The target is a YqaJ viral recombinase domain-containing protein from Bacteroidales, and the sequence shown may be one domain of it.

Target sequence: MIETMYIGSGDIHALLSGKNTKSHISLMQRFVSGEKPYYNAKCSPIDALRTGAILEERFLAFLPMWYFPQYVVHCKEMDVFKASLDFAEIKEGKLNDFIELKTVYLNDYVDNIQPIKGDNAKLLEYLKKKHKSYYNQVQEQLYCSGLNSCTLTFLCVNSYNDEENIHRKISEDDFTKVRISRDEQTIEYIKERGMIFQQIKDFYTK

Starting minibinder: DDDDDDDDEYGSPDEKAQRKKILKFLKKYRKDLRKKLRKHEKNKGNKDEIKMLKKLLKGVNQYIEDLE

Computed backbone of the complex, before any changes:
Amino acid sequence: MIETMYIGSGDIHALLSGKNTKSHISLMQRFVSGEKPYYNAKCSPIDALRTGAILEERFLAFLPMWYFPQYVVHCKEMDVFKASLDFAEIKEGKLNDFIELKTVYLNDYVDNIQPIKGDNAKLLEYLKKKHKSYYNQVQEQLYCSGLNSCTLTFLCVNSYNDEENIHRKISEDDFTKVRISRDEQTIEYIKERGMIFQQIKDFYTK
Amino acid sequence: DDDDDDDDEYGSPDEKAQRKKILKFLKKYRKDLRKKLRKHEKNKGNKDEIKMLKKLLKGVNQYIEDLE
């Protein structure tokens, strides 16, 4: 019960969805009862989740030694929030920065991201317009970590079902970085939507 | 075996059924909050805590209303 009374960065889409949506209701159900949302077994699992995990592991090898994978932070202000940071920069025992990795299909990368590589303002606009859920996830991570900025990295993949592709060596041409700063308006909205969850947690754990 | 995924038994519950379970929980939580508020008011409890409990009740009432 207590172990499920959290909101992670992967839950932010559901948190911000309308209260009468399946996503939001399923989040509340897991939160209060621990019951996993059921999915239809006749639908194949999405290979994208497996591919993403493999690529995160491979991207770690590209990073300096002071990056640590899957680093968990708990929000000090609202302890219902926690986040697992894909790659956390830890120097002298202190969390200094982090990277969130997002994979994108080759067509989207070539058409929309690669032409604006190096232009952070345009990359932010693209992120907010085409990948608002990623932007919101990162804002929750910034809120939990207390950091003022972080990097989101778009990693190009040709196919999620191509075993050769997911084991390829990553090069500088395969990814594009976007620097993201705290958006206090977005963070305030996340906090507002989390208030009922925090109330419930406090009532049953204190 | 593949029984980790109980498609036919625990299939994604109809949105209506999930909502009903959540409403039942929230109404119980509201009832418990009301009991706590009444106890504080009767015993002349801390005024700040009474104000907080009333705010929490207003919030959960709105949430229940939105869900119904």

All structures and binding effects described here come from computer prediction, not from laboratory measurement.

Problem: True or false: the L26G mutant is predicted to outperform the baseline (the best design so far, initially the starting one).

Solution: False, it is predicted to underperform. Leu26, in the binder's first helix, only grazes target Ile200, and glycine makes no lasting contact. Binder Arg19 also trades its hydrogen bond to target Asn20 for packing against Ile25. With so little direct contact at stake, the cost may come from glycine's tendency to destabilize helices. Leu26 stays.

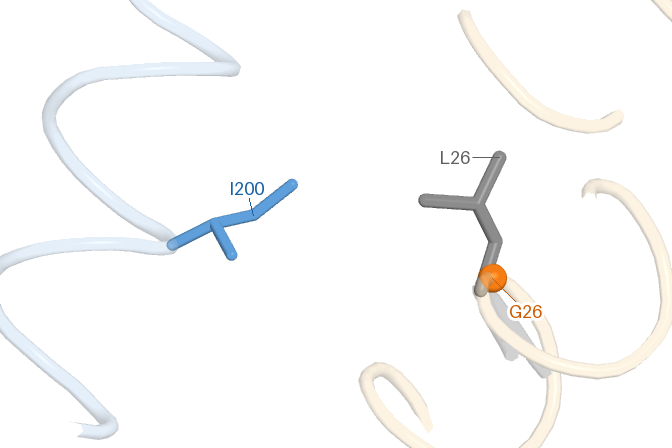
L26G beside target Ile200, with the old side chain gray, the new one orange and target residues blue. Dashes in these pictures mark polar contacts in a single prediction; the description keeps to bonds found in a majority of the models.

Problem: Does E15Y improve predicted binding to the target?

Solution: Yes. Glu15, early in the binder's first helix, merely brushes target Asn20, Thr21 and Lys22. Tyrosine hydrogen-bonds to the backbone of Asn20 and packs against Asn20 and Lys22. A broad ring with a polar tip seems to suit this loop and the start of the adjoining helix, outweighing the loss of binder Arg19's hydrogen bond to Asn20. E15Y joins the baseline.

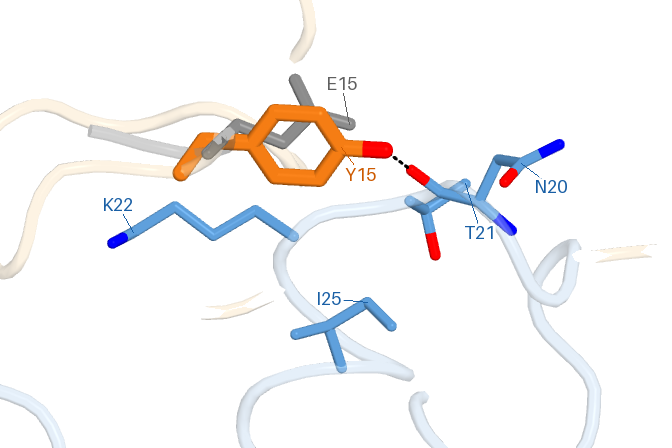
E15Y with target Asn20, Thr21, Lys22 and Ile25.

Problem: Is the F25Y mutant expected to retain less affinity than the baseline?

Solution: Yes, it is expected to retain less. Either ring at this first-helix position rests on target Val32, Ile200 and Tyr204, and the mutant even adds a contact between binder Pro13 and target Tyr38. The contacts therefore do not explain the drop, though a hydroxyl may be costly to bury in such a hydrophobic patch. Phe25 is kept.

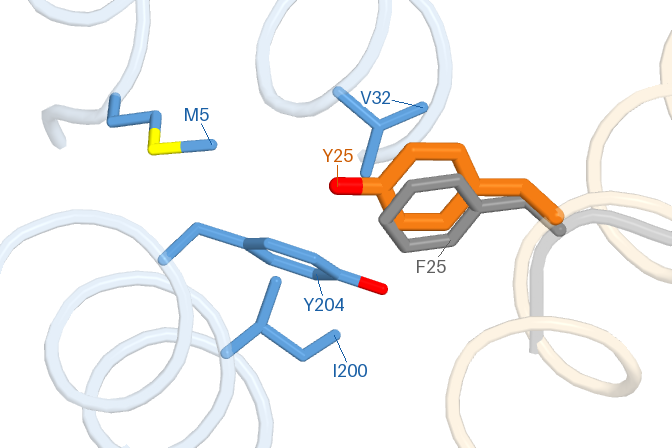
F25Y with target Met5, Val32, Ile200 and Tyr204.

Problem: Can you tell me whether the Y63E mutant is predicted to bind better than, worse than or the same as the baseline?

Solution: Far worse, by prediction. Tyr63, in the binder's second helix, packs against target Lys19, Met28 and Ile196 and hydrogen-bonds to His24. Glutamate still touches Lys19 and Ile196 and forms a salt bridge with Lys19, but loses Met28 and His24. Elsewhere, binder Ile22 gains contact with target Ile25, and binder Gln18 loses its hydrogen bond to target Ser26. A charge appears to be a poor substitute for a ring in this partly hydrophobic site, and Tyr63 remains.

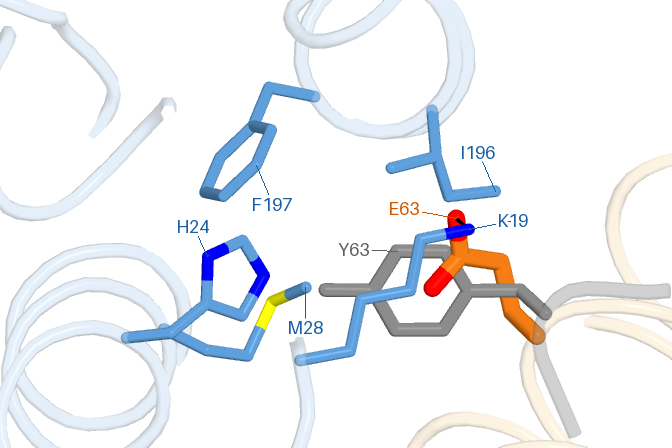
Y63E with target Lys19, His24, Met28, Ile196 and Phe197.

Problem: Could you say whether D66Y is a favourable change for predicted binding?

Solution: No, it is predicted to be strongly unfavourable. Asp66, near the end of the binder's second helix, lies against target Lys19, forms a salt bridge with it and shares a backbone hydrogen bond with target Asn20. Tyrosine touches both residues but keeps neither polar interaction. Packing alone probably cannot replace them, so the baseline keeps Asp66.

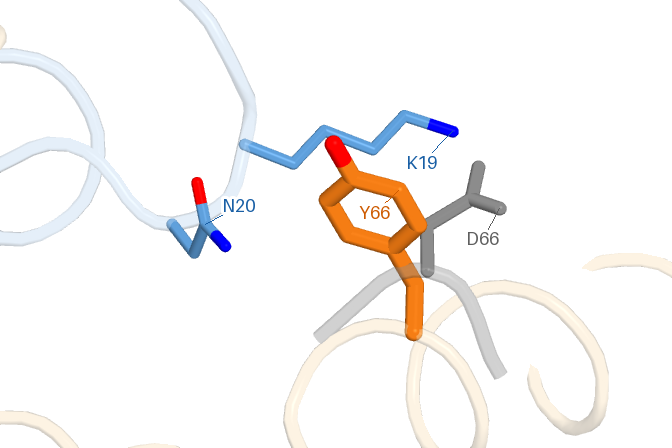
D66Y with target Lys19 and Asn20.

Problem: True or false: the P13N mutant would outperform the baseline in modelled binding.

Solution: False, the two roughly tie in the model. Neither proline nor asparagine, at the start of the binder's first helix, holds a steady contact with the target, which likely explains the indifference. The mutation is not carried forward.

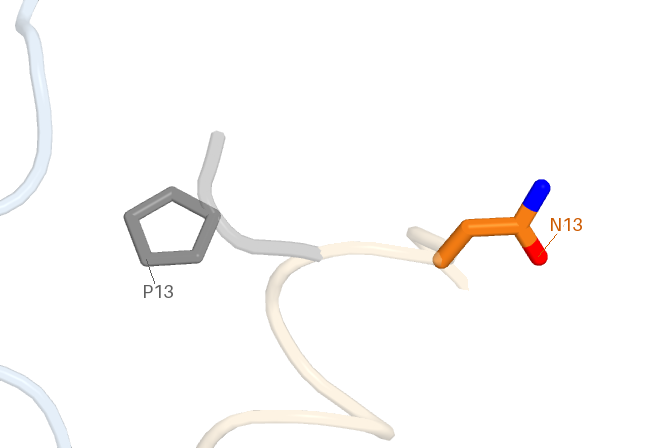
P13N, with the old binder laid onto the new pose and no target residue near enough to draw.

Problem: Does G11M improve computed binding?

Solution: No, the computed effect is roughly neutral. Gly11 lies in the loop before the binder's first helix and has no stable contact with the target. The binder's pose shifts in the mutant, but methionine finds no partner either. Gly11 stays.

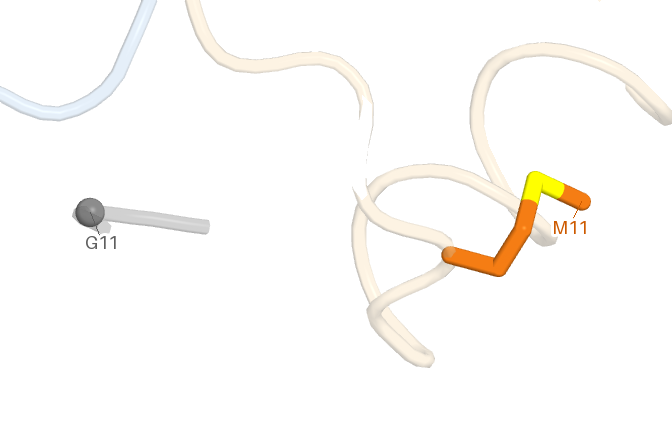
G11M, with the old binder overlaid on the new pose and no target residue within drawing range.

Problem: Does the D66W mutant retain less predicted affinity than the baseline?

Solution: Yes, its predicted affinity is far lower. Tryptophan leans on target Lys19 but gives up aspartate's salt bridge and the backbone hydrogen bond with target Asn20. The pose shifts, and binder Ile22 picks up target Ile25. Both aromatic replacements fare badly, which suggests that this spot needs the negative charge, a small side chain, or both. Asp66 is retained.

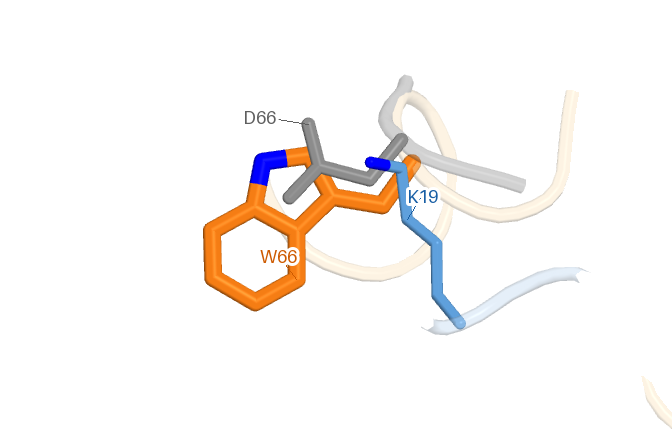
D66W beside target Lys19.

Problem: Is the I22K mutant predicted to be better, worse or the same at binding, compared with the baseline?

Solution: It is predicted to be far worse. Ile22, in the binder's first helix, nestles against target Met28 and Gln29. With lysine, the binder cannot be placed reliably on the target, so there are no new contacts to interpret. Forcing a long, charged side chain into a snug spot beside methionine is a plausible cause. Ile22 stays.

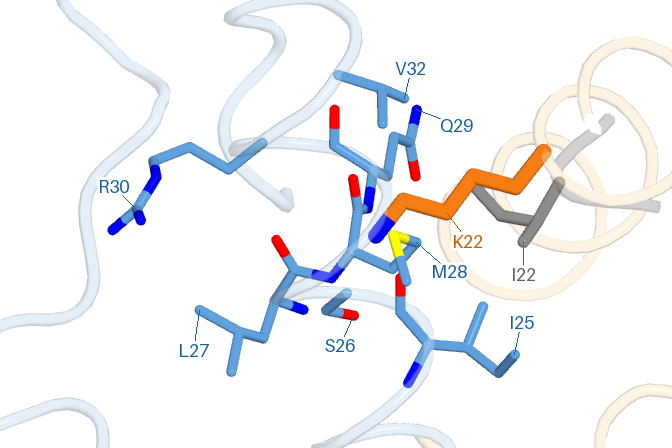
I22K laid onto the earlier design's pose, with target Ile25, Ser26, Leu27, Met28, Gln29, Arg30 and Val32.

Problem: Would you say that G59N is a favourable change for modelled binding?

Solution: Yes, it is modelled as favourable. Gly59, in the binder's second helix, makes no persistent contact, whereas asparagine hydrogen-bonds to target Gln199. Binder Tyr29 and Leu56 also gain hydrogen bonds with Gln199, the latter through the backbone. Amides can both donate and accept hydrogen bonds, so asparagine may help organize this small network, and replacing glycine may also steady the helix. G59N joins E15Y in the baseline.

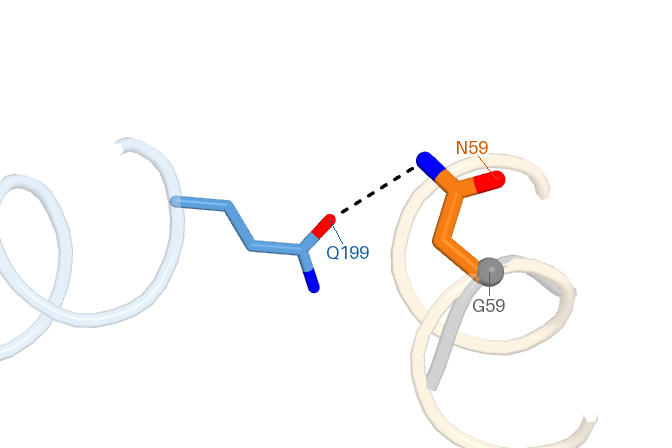
G59N beside target Gln199.

Problem: True or false: the Y63T mutant is expected to outperform the baseline.

Solution: False, it is expected to underperform. Threonine reaches only target Ile196, giving up tyrosine's packing against Lys19 and Met28 and its hydrogen bond to His24. The pose shifts, with binder Arg19 gaining target Ile25 and binder Leu67 leaving target Lys19. Threonine seems too short to span the site, and Tyr63 is kept.

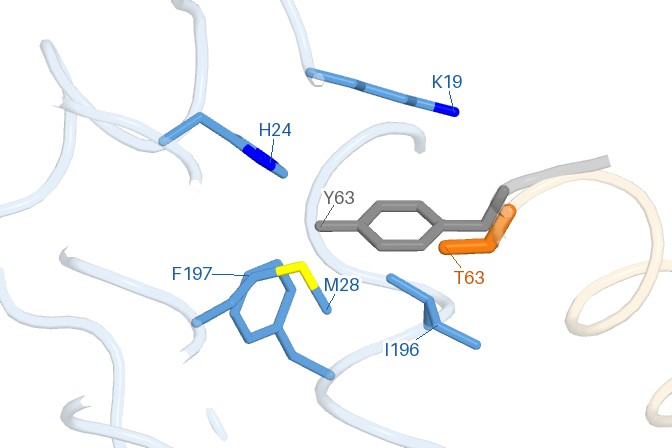
Y63T with target Lys19, His24, Met28, Ile196 and Phe197.

Problem: Does I22V improve predicted binding?

Solution: No, the prediction is about unchanged. Valine packs against target Met28 and Gln29 just as isoleucine does. Binder Asp32 adds a hydrogen bond to target Tyr204, and binder Leu67 meets target Asn20, with no net benefit. Set beside the lysine result, this suggests that branched, hydrophobic character matters more here than one extra carbon. The baseline keeps Ile22.

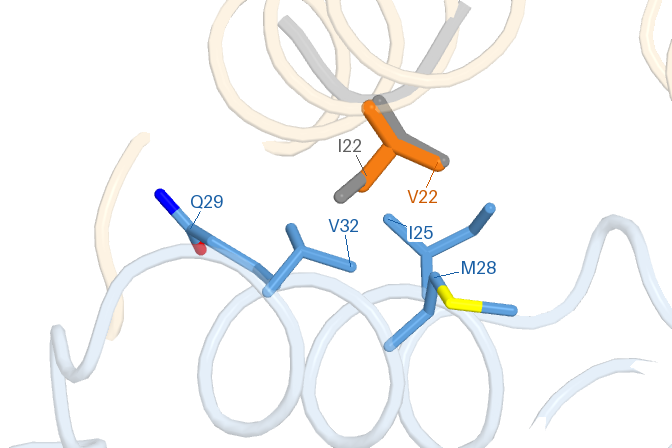
I22V with target Ile25, Met28, Gln29 and Val32.

Problem: Does the Y63F mutant retain less computed affinity than the baseline?

Solution: Yes, it is computed to retain less. Phenylalanine preserves the packing against target Lys19, Met28 and Ile196 and touches His24, but has no hydroxyl to bond with it. Binder Ile22 gains contact with target Ile25. All three replacements of Tyr63 lose the His24 hydrogen bond, and this one removes only the hydroxyl, so that bond probably matters in its own right. Tyr63 remains.

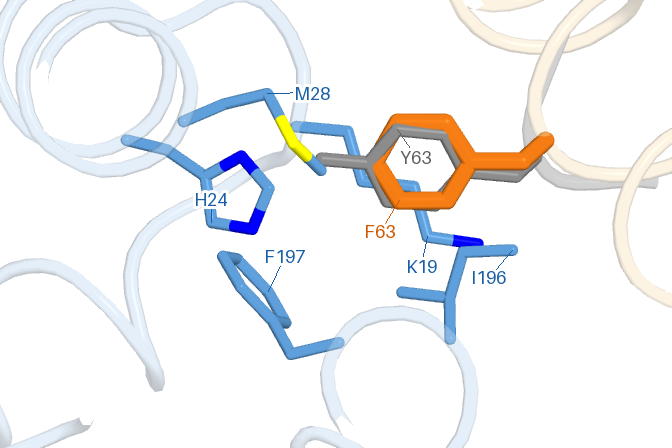
Y63F with target Lys19, His24, Met28, Ile196 and Phe197.

Problem: Can you tell me whether the D3S mutant is modelled to bind better than, worse than or the same as the baseline?

Solution: About the same, in the model. Position 3 belongs to the binder's acidic N-terminal tail, where aspartate and serine alike only skim target His13. This one charge appears to contribute little, and the mutation is not adopted.

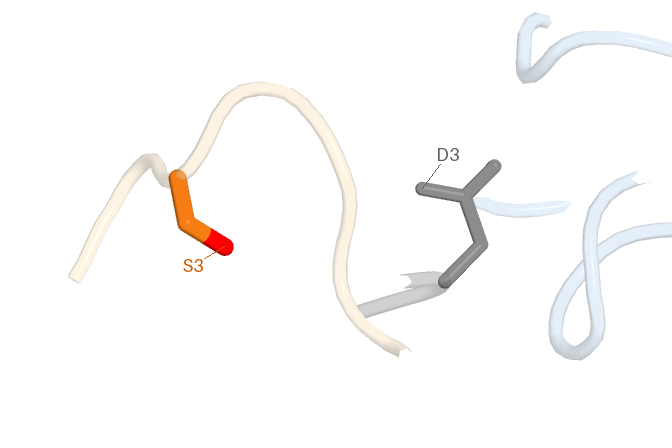
D3S, with the old binder superposed on the new pose and no target residue close enough to show.

Problem: Could you say whether R19I is a favourable change for predicted binding?

Solution: It is predicted to be neutral. Arg19, in the binder's first helix, has only a glancing contact with target Ile25. Isoleucine packs against it, as binder Gln18 and Ile22 now do too. However, Gln18 loses its hydrogen bond to target Ser26, and binder Leu67 loses contact with target Lys19. The gains and losses may simply cancel, and Arg19 stays.

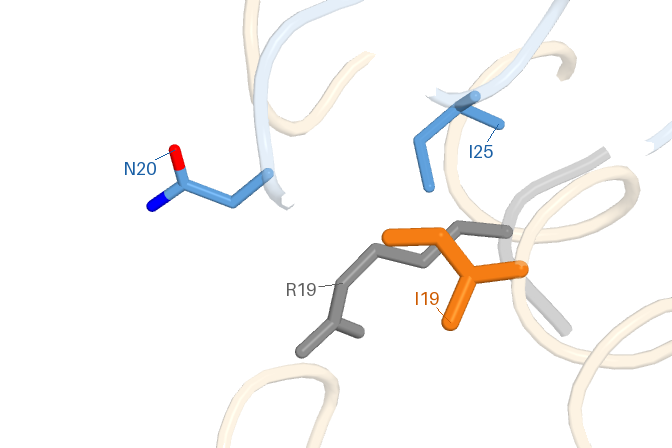
R19I with target Asn20 and Ile25.

Problem: True or false: the L56R mutant is predicted to outperform the baseline.

Solution: False, a near tie is predicted. Arginine at this second-helix position keeps leucine's packing and backbone hydrogen bond with target Gln199 and adds a salt bridge to target Asp202. The extra contact brings no clear gain, perhaps because water competes for both charges. Leu56 is kept.

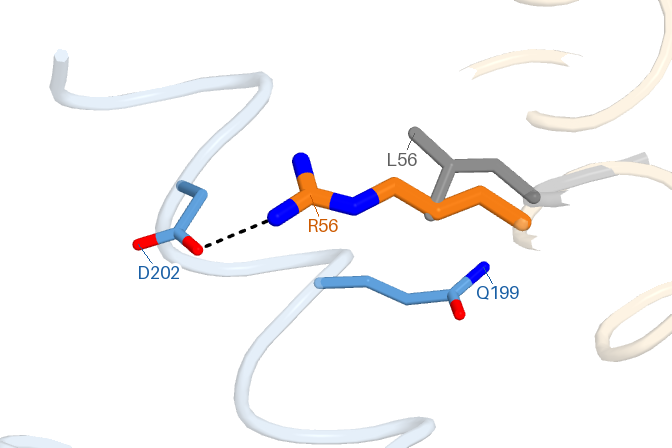
L56R with target Gln199 and Asp202.

The best design overall carries E15Y and G59N. It is predicted to bind far better than the starting design, with a confidently modelled interface.

Final minibinder: DDDDDDDDEYGSPDYKAQRKKILKFLKKYRKDLRKKLRKHEKNKGNKDEIKMLKKLLKNVNQYIEDLE

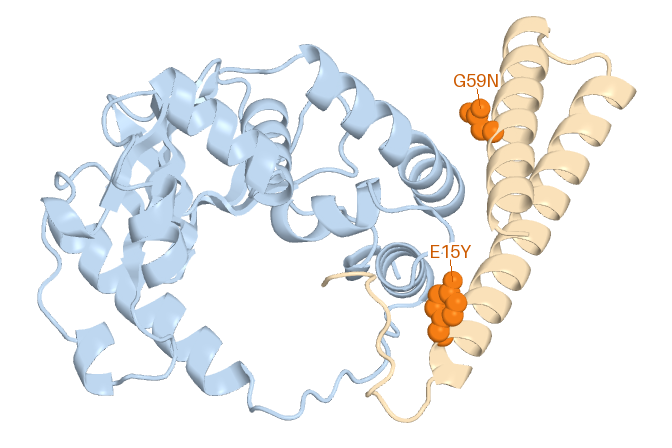
The final complex, with the target pale blue, the binder pale orange and the side chains that differ from the start as orange spheres.

For this target, the predictions favour a hydrophobic core with well-placed polar contacts around it. In the binder's first helix, position 22 suits isoleucine or valine against target Met28 and Gln29, and position 25 suits phenylalanine against target Val32, Ile200 and Tyr204. Binder Tyr29, Leu33 and Val60 extend the packing over target Ile196, Ile200 and Phe203, though no mutant tests them.

Among the polar contacts, the predictions favour tyrosine at binder position 15 for the backbone of target Asn20, asparagine at 59 for target Gln199, and aspartate at 66 for target Lys19. Position 63 does best with tyrosine, offering its ring to target Lys19, Met28 and Ile196 and its hydroxyl to His24.

The changes predicted to be most damaging are lysine at binder position 22, glutamate at 63 and bulky aromatics at 66. Tyrosine at 25, glycine at 26 and threonine or phenylalanine at 63 are also best avoided, while the substitutions tried at 3, 11, 13, 19 and 56 make little predicted difference.